The target is a protease inhibitor I42 family protein from a Sphingobacteriaceae bacterium. The binding site lies mostly on its beta strands, where isoleucines sit among polar and charged residues, and extends onto nearby loops.

Target sequence: MKNLFFIVALFLASCSYQTIKVNDAQPCKVKLNKKFRINLPEDHRTGYTWQLNDEYDKSLLDRMNTVWEGNDNGVYFYFTAVKPGITILNFTSRNYNDINSIKEITIKVSED

The starting binder, an antibody Fv: VH: QVQLQQPGAELVQPGTSVRLSCKASGYTSDRYYLHWVKQRPGQGLEWIGEITSGFPRVNYNEKFKTKATLTVDKSSSTAYMQLSSLTSEDSAVYYCTRRSLSTFALHYWGQGTLVTVSA VL: DIQMTQSPASLSASVGETVTITCRASGNIDLFRAWYQQKQGKSPQLLVYNANVLADGVPSRFSGSESGTQYSLKINSLQPEDFGSYYCQHAERGGTTFGSGTKLELK

Every structure here is predicted, and every verdict on binding is computed from those structures, not measured. Binder residues carry H: or L: for the heavy or light chain, target residues have no prefix, and numbering is sequential along each chain.

At the start, CDR-H3 lies against I88, N90 and the loop holding N53, E55 and Y56, and forms a salt bridge with E104. CDR-H1 and CDR-H2 gather around I102. The light chain covers I86, I88 and T106 and pairs with the charges of K29 and K108. Each round mutates the best design so far and is judged against it.

## Round 1: H:A105S and L:G94Y

Introduced into this binder, H:A105S and L:G94Y are a neutral change for predicted binding. Neither position, in CDR-H3 and CDR-L3 respectively, has a lasting target contact before or after. H:L101 loses a backbone hydrogen bond to N90 at no evident cost. The starting design stays.

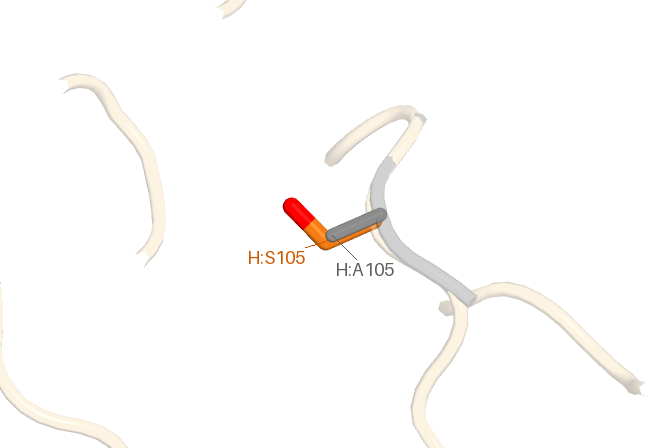
H:A105S, with the old side chain gray and the new one orange; target residues, blue in other close-ups, are too distant to appear. In every panel, a dashed line is a polar contact in that particular model; the text counts only contacts that most of the models share.

## Round 2: L:R93K

On this prediction, L:R93K would leave binding much the same. The CDR-L3 arginine only grazes Q26 and E104, and lysine, also positive, grazes Q26 alone. Little contact is at stake, and the mutation is not kept.

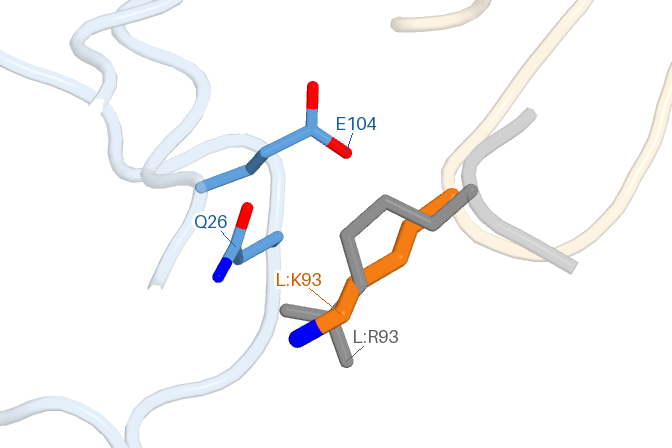
L:R93K beside target residues Q26 and E104.

## Round 3: H:F55K and L:D30A

As a result of H:F55K and L:D30A, predicted affinity decreases. In CDR-H2, the phenylalanine rests against I99, N100, S101 and I102, whereas lysine merely brushes the first two. In CDR-L1, alanine gives up the aspartate's salt bridges to K29 and K108 and its contact with P27. L:N50 also stops leaning on I86.

Either the lost nonpolar contact or the lost charge pairing could be responsible, and this round cannot separate them. Both mutations are dropped.

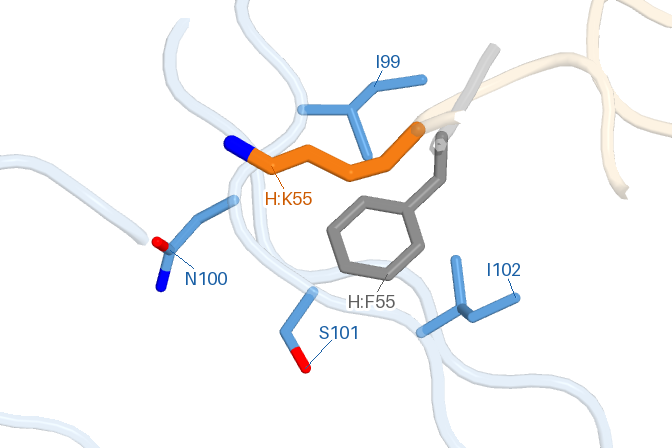
H:F55K with target residues I99, N100, S101 and I102.

## Round 4: H:G54N

In this binder, H:G54N is predicted to be neutral for binding. The CDR-H2 glycine skims I99, while asparagine finds no stable partner. A backbone hydrogen bond appears between L:I29 and K108 without clear benefit, and the starting design remains.

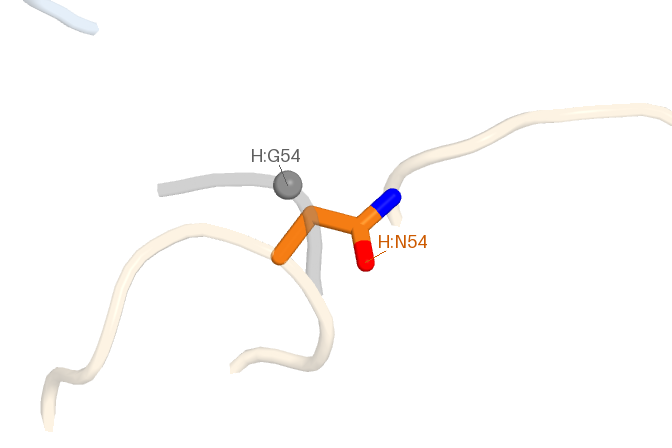
H:G54N, with no target residue near enough to draw.

## Round 5: L:R93E

As modelled, L:R93E would make binding no different. Glutamate replaces the arginine's faint contacts with a hydrogen bond to Q26. Since lysine and glutamate are both tolerated, charge at this position seems to matter little in this design. Arginine stays.

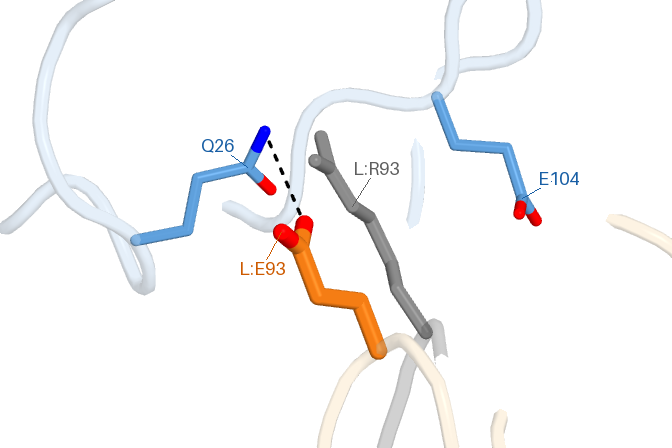
L:R93E near target residues Q26 and E104.

## Round 6: L:F32M

With L:F32M, computed affinity holds. The aromatic ring in CDR-L1 spans I86, I88 and T106, while methionine reaches only I86. A flexible nonpolar side chain on that isoleucine may be enough, but it offers no advantage and is not adopted.

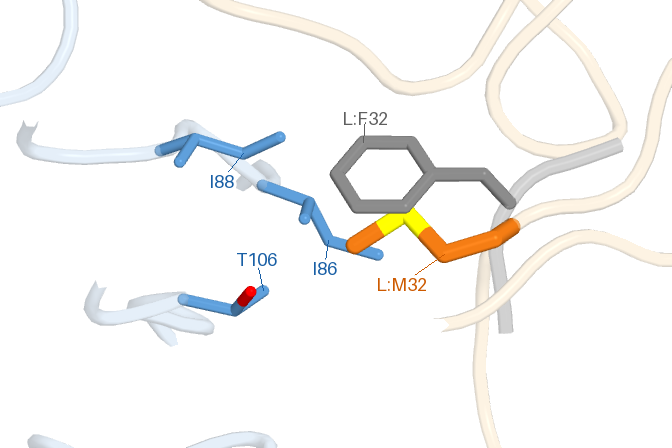
L:F32M with target residues I86, I88 and T106.

## Round 7: H:S102T

Introduced into CDR-H3, H:S102T is a setback for predicted binding. Serine lies against Y56 and makes a backbone-to-backbone hydrogen bond with I88. Threonine keeps both and adds contact with E55 and a backbone hydrogen bond to T87, while H:R57 gains a salt bridge to E104.

The neighboring H:L101, however, loses its packing against N53 and N90. The extra methyl group may shift a closely fitted loop, costing more than the new contacts return. Serine is retained.

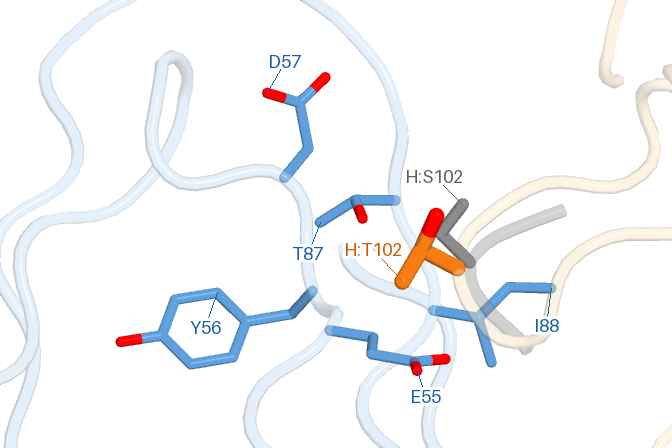
H:S102T among target residues E55, Y56, D57, T87 and I88.

## Round 8: H:F104L

On this prediction, H:F104L would make binding stronger. Both CDR-H3 side chains sit against I88, so the smaller, nonplanar leucine may simply fit that isoleucine better. The salt bridge from H:R57 to E104 also appears, though it accompanies the setback in round 7 too and is an uncertain explanation. This becomes the best design so far.

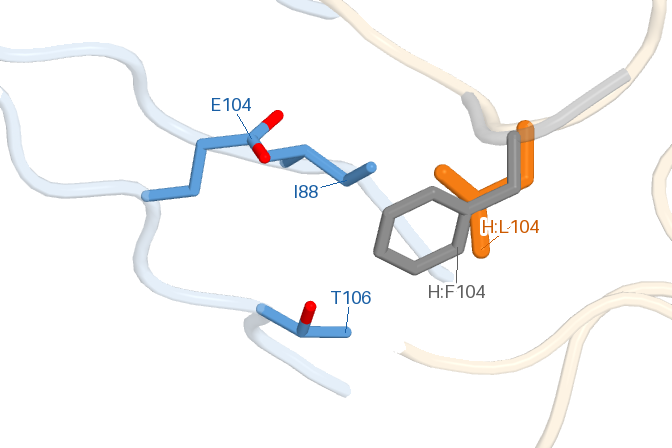
H:F104L with target residues I88, E104 and T106.

## Round 9: H:T103I

As a result of H:T103I, modelled affinity decreases. Threonine and isoleucine alike make only glancing contact with I88, and the differences lie elsewhere. H:R31 gains packing against N90, but H:R57 loses its salt bridge to E104, and L:D30 loses both its contact with P27 and its salt bridge to K29. Added bulk in CDR-H3 may alter how the antibody sits. The mutation is discarded.

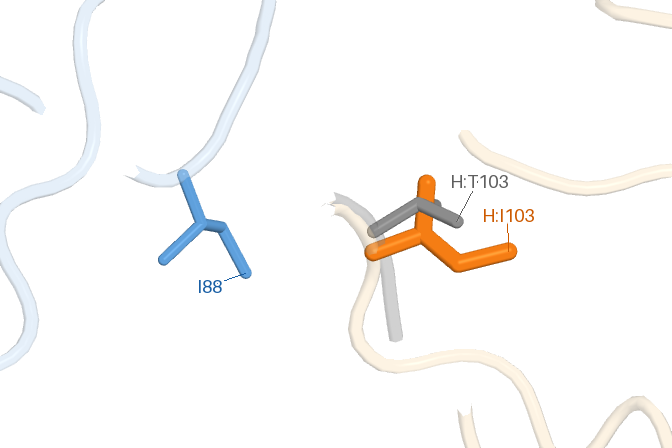
H:T103I next to target residue I88.

## Round 10: H:F55I

Placed in this binder, H:F55I is an improvement for predicted binding. Where phenylalanine touches the whole stretch from I99 to I102, isoleucine touches only I102. H:R31 trades its hydrogen bond to T92 for packing there, H:R57 loses its salt bridge to E104, and H:L101 loses its backbone hydrogen bond to N90.

These contacts do not readily explain the gain. Taken with the lysine in round 3, they suggest that nonpolar contact with I102 may matter more than broad coverage. H:F55I is carried forward with H:F104L.

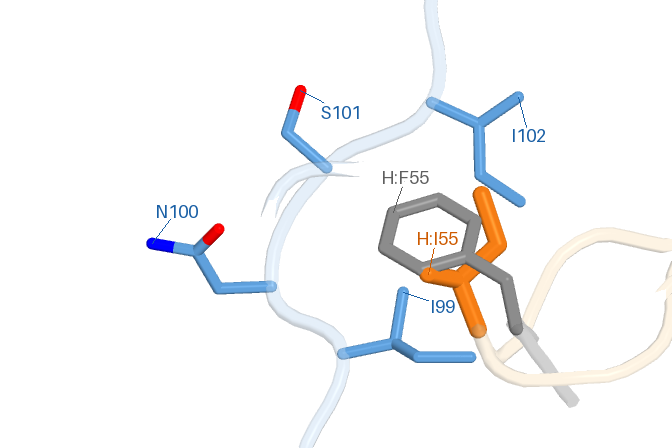
H:F55I alongside target residues I99, N100, S101 and I102.

## Round 11: H:L101Y and H:L104I

By this prediction, H:L101Y and H:L104I would make binding far weaker. Tyrosine meets the same N53, E55 and N90 as leucine, but isoleucine at H:104 hardly reaches I88. L:L31 picks up contact with I86.

Isoleucine branches closer to the backbone than leucine, which may spoil the fit on I88, and the tyrosine ring may be too bulky for its place. Neither mutation can be blamed alone, and both leucines stay.

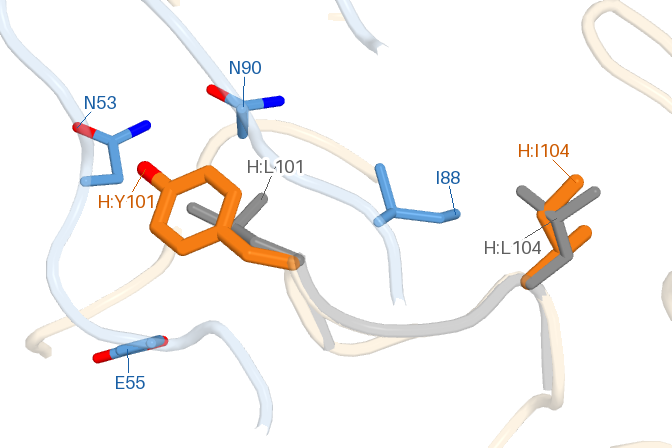
H:L101Y and H:L104I with target residues N53, E55, I88 and N90.

## Round 12: H:R31V and H:S100M

As a result of H:R31V and H:S100M, predicted affinity increases. Valine in CDR-H1 lies against T92 and I102, just as arginine does, and methionine in CDR-H3 grazes E55, just as serine does.

The contacts thus leave the gain unexplained. A short, uncharged side chain might cover T92 and I102 without the cost of immobilizing and partly burying an arginine, but the methionine could also contribute. Both mutations join the best design so far.

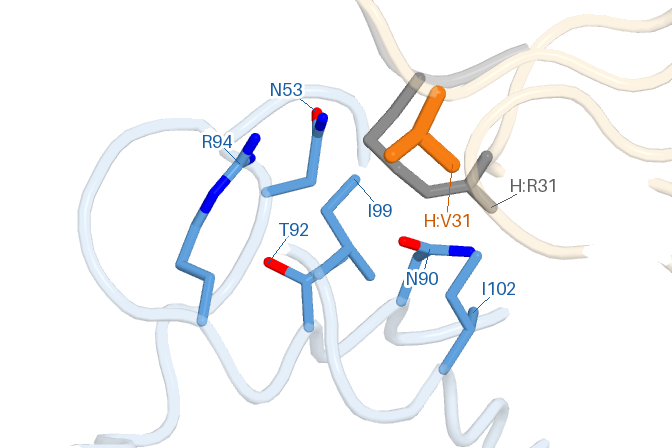
H:R31V among target residues N53, N90, T92, R94, I99 and I102.

## Round 13: L:A51V

Introduced into CDR-L2, L:A51V is a neutral change for computed binding. Neither alanine nor valine keeps in touch with the target, so the added nonpolar surface apparently has nothing to cover. It is not kept.

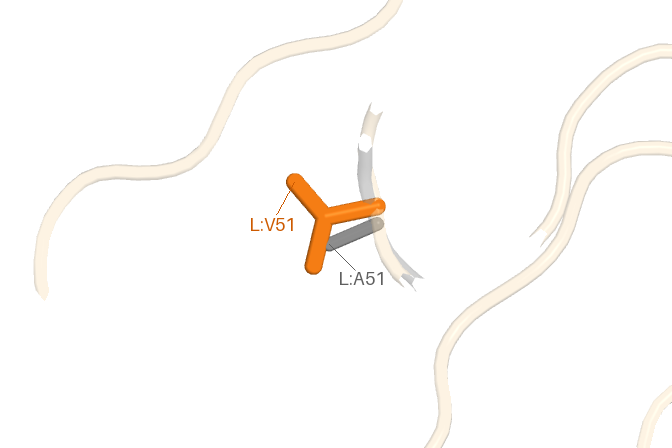
L:A51V, with no target residue close enough to show.

## Round 14: L:L31E

On this prediction, L:L31E would leave binding about where it is. The CDR-L1 leucine lightly brushes P27 and I86, and glutamate forms no lasting contact, despite the target lysine K108 nearby. A new hydrogen bond from H:Y27 to E55 brings no evident gain. Leucine remains.

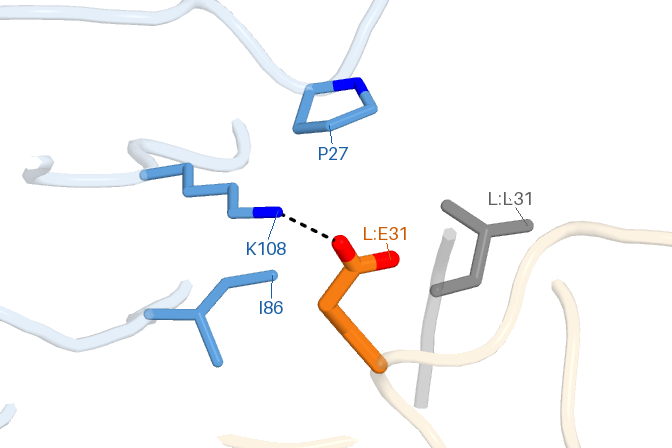
L:L31E near target residues P27, I86 and K108.

## Round 15: H:S102F and H:T103S

Following H:S102F and H:T103S, expected affinity decreases. In the best design so far, H:S102 makes backbone-to-backbone hydrogen bonds with both E55 and I88. Phenylalanine presses against E55 and Y56 but keeps only the bond to I88, and H:L101 loses its packing against N90. Serine at H:103 skims I88 much as threonine does.

The echo of round 7 suggests that a larger residue at H:102 disturbs the loop, although H:T103S may share responsibility. Both are dropped.

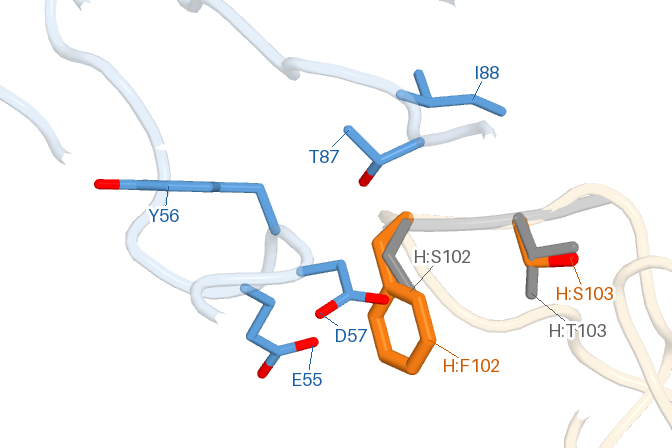
H:S102F and H:T103S with target residues E55, Y56, D57, T87 and I88.

## Round 16: H:L101F and H:L104W

Introduced together, H:L101F and H:L104W are a setback for modelled binding. Phenylalanine retains contact with N53, E55 and N90, but its backbone hydrogen bond goes to N90 instead of E55, and H:S102 also loses its backbone bond to E55. Tryptophan covers I88 and extends to E104. H:R99 exchanges its salt bridge with E104 for a hydrogen bond to N90, and H:R57 pairs with E104 instead.

One or both large rings seem to rearrange the surrounding polar contacts unfavorably. The leucines are retained.

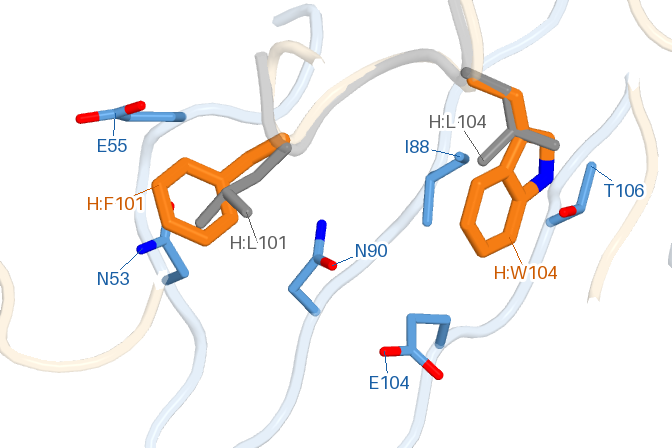
H:L101F and H:L104W with target residues N53, E55, I88, N90, E104 and T106.

## Round 17: H:V31F

As predicted here, H:V31F would make binding no different. Phenylalanine keeps valine's contacts with T92 and I102 and also reaches I99. There appears to be room for a ring but little reward for it, so valine stays.

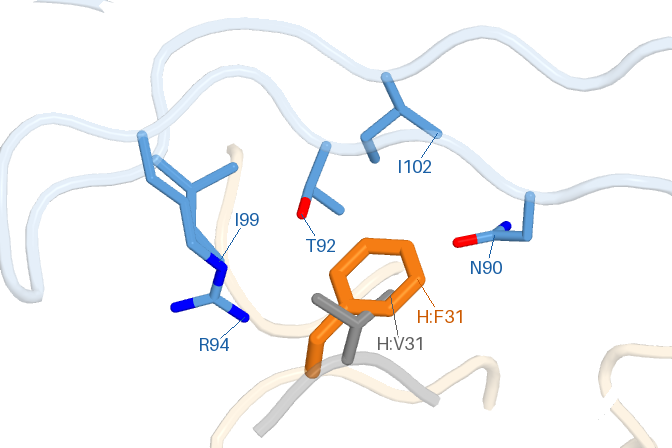
H:V31F among target residues N90, T92, R94, I99 and I102.

## Round 18: H:V31T

With H:V31T, predicted affinity holds. Threonine has nearly the shape of valine, with a hydroxyl replacing one methyl, and rests against the same T92 and I102. This partly polar patch seems to accept either, and valine is kept.

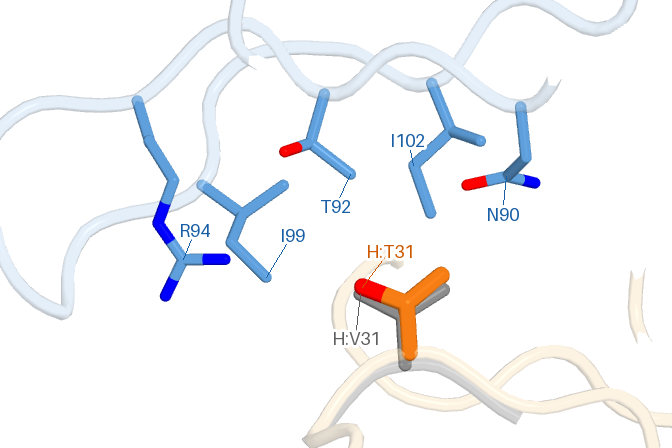
H:V31T with target residues N90, T92, R94, I99 and I102.

## What this target wants from a binder

The best design overall comes from round 12: VH: QVQLQQPGAELVQPGTSVRLSCKASGYTSDVYYLHWVKQRPGQGLEWIGEITSGIPRVNYNEKFKTKATLTVDKSSSTAYMQLSSLTSEDSAVYYCTRRMLSTLALHYWGQGTLVTVSA VL: DIQMTQSPASLSASVGETVTITCRASGNIDLFRAWYQQKQGKSPQLLVYNANVLADGVPSRFSGSESGTQYSLKINSLQPEDFGSYYCQHAERGGTTFGSGTKLELK

It carries H:R31V, H:F55I, H:S100M and H:F104L, with the light chain unchanged. Its predicted binding is far better than that of the starting design, and its interface is modelled with confidence.

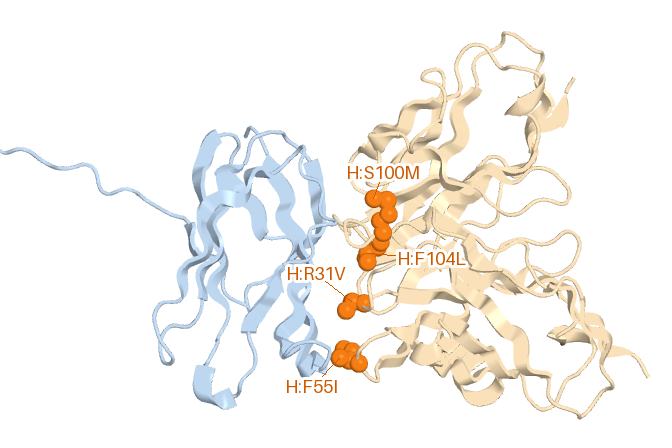
The final complex, with the target pale blue, the binder pale orange and the side chains that differ from the start as orange spheres.

The predictions favor a closely fitted CDR-H3. H:L101 lies against N53, E55 and N90, H:L104 covers I88, and the small H:S102 pairs its backbone with those of E55 and I88. Around I102, they favor isoleucine over phenylalanine at H:55 and accept valine, threonine or phenylalanine at H:31. In the light chain, either phenylalanine or methionine at L:32 serves to cover I86.

Polar contacts surround this core. Salt bridges join H:D30 to R94, L:D30 to K108, and both H:R99 and L:R93 to E104, while H:Y33 hydrogen-bonds to N90 and E104, and L:N50 to the backbone of I86. Of these positions only L:93 is mutated alone, and it is tolerant in the starting design, so the case for keeping them rests mainly on the modelled contacts.

The predictions argue against enlarging H:S102 or placing isoleucine at H:103. They also disfavor aromatic residues at H:101 combined with replacement of H:L104, and lysine at H:55 combined with loss of L:D30. Mutations at the fringe mostly change little, and extra contacts are no guarantee of progress. The predicted gains come with medium-sized aliphatic side chains set against the target's isoleucines.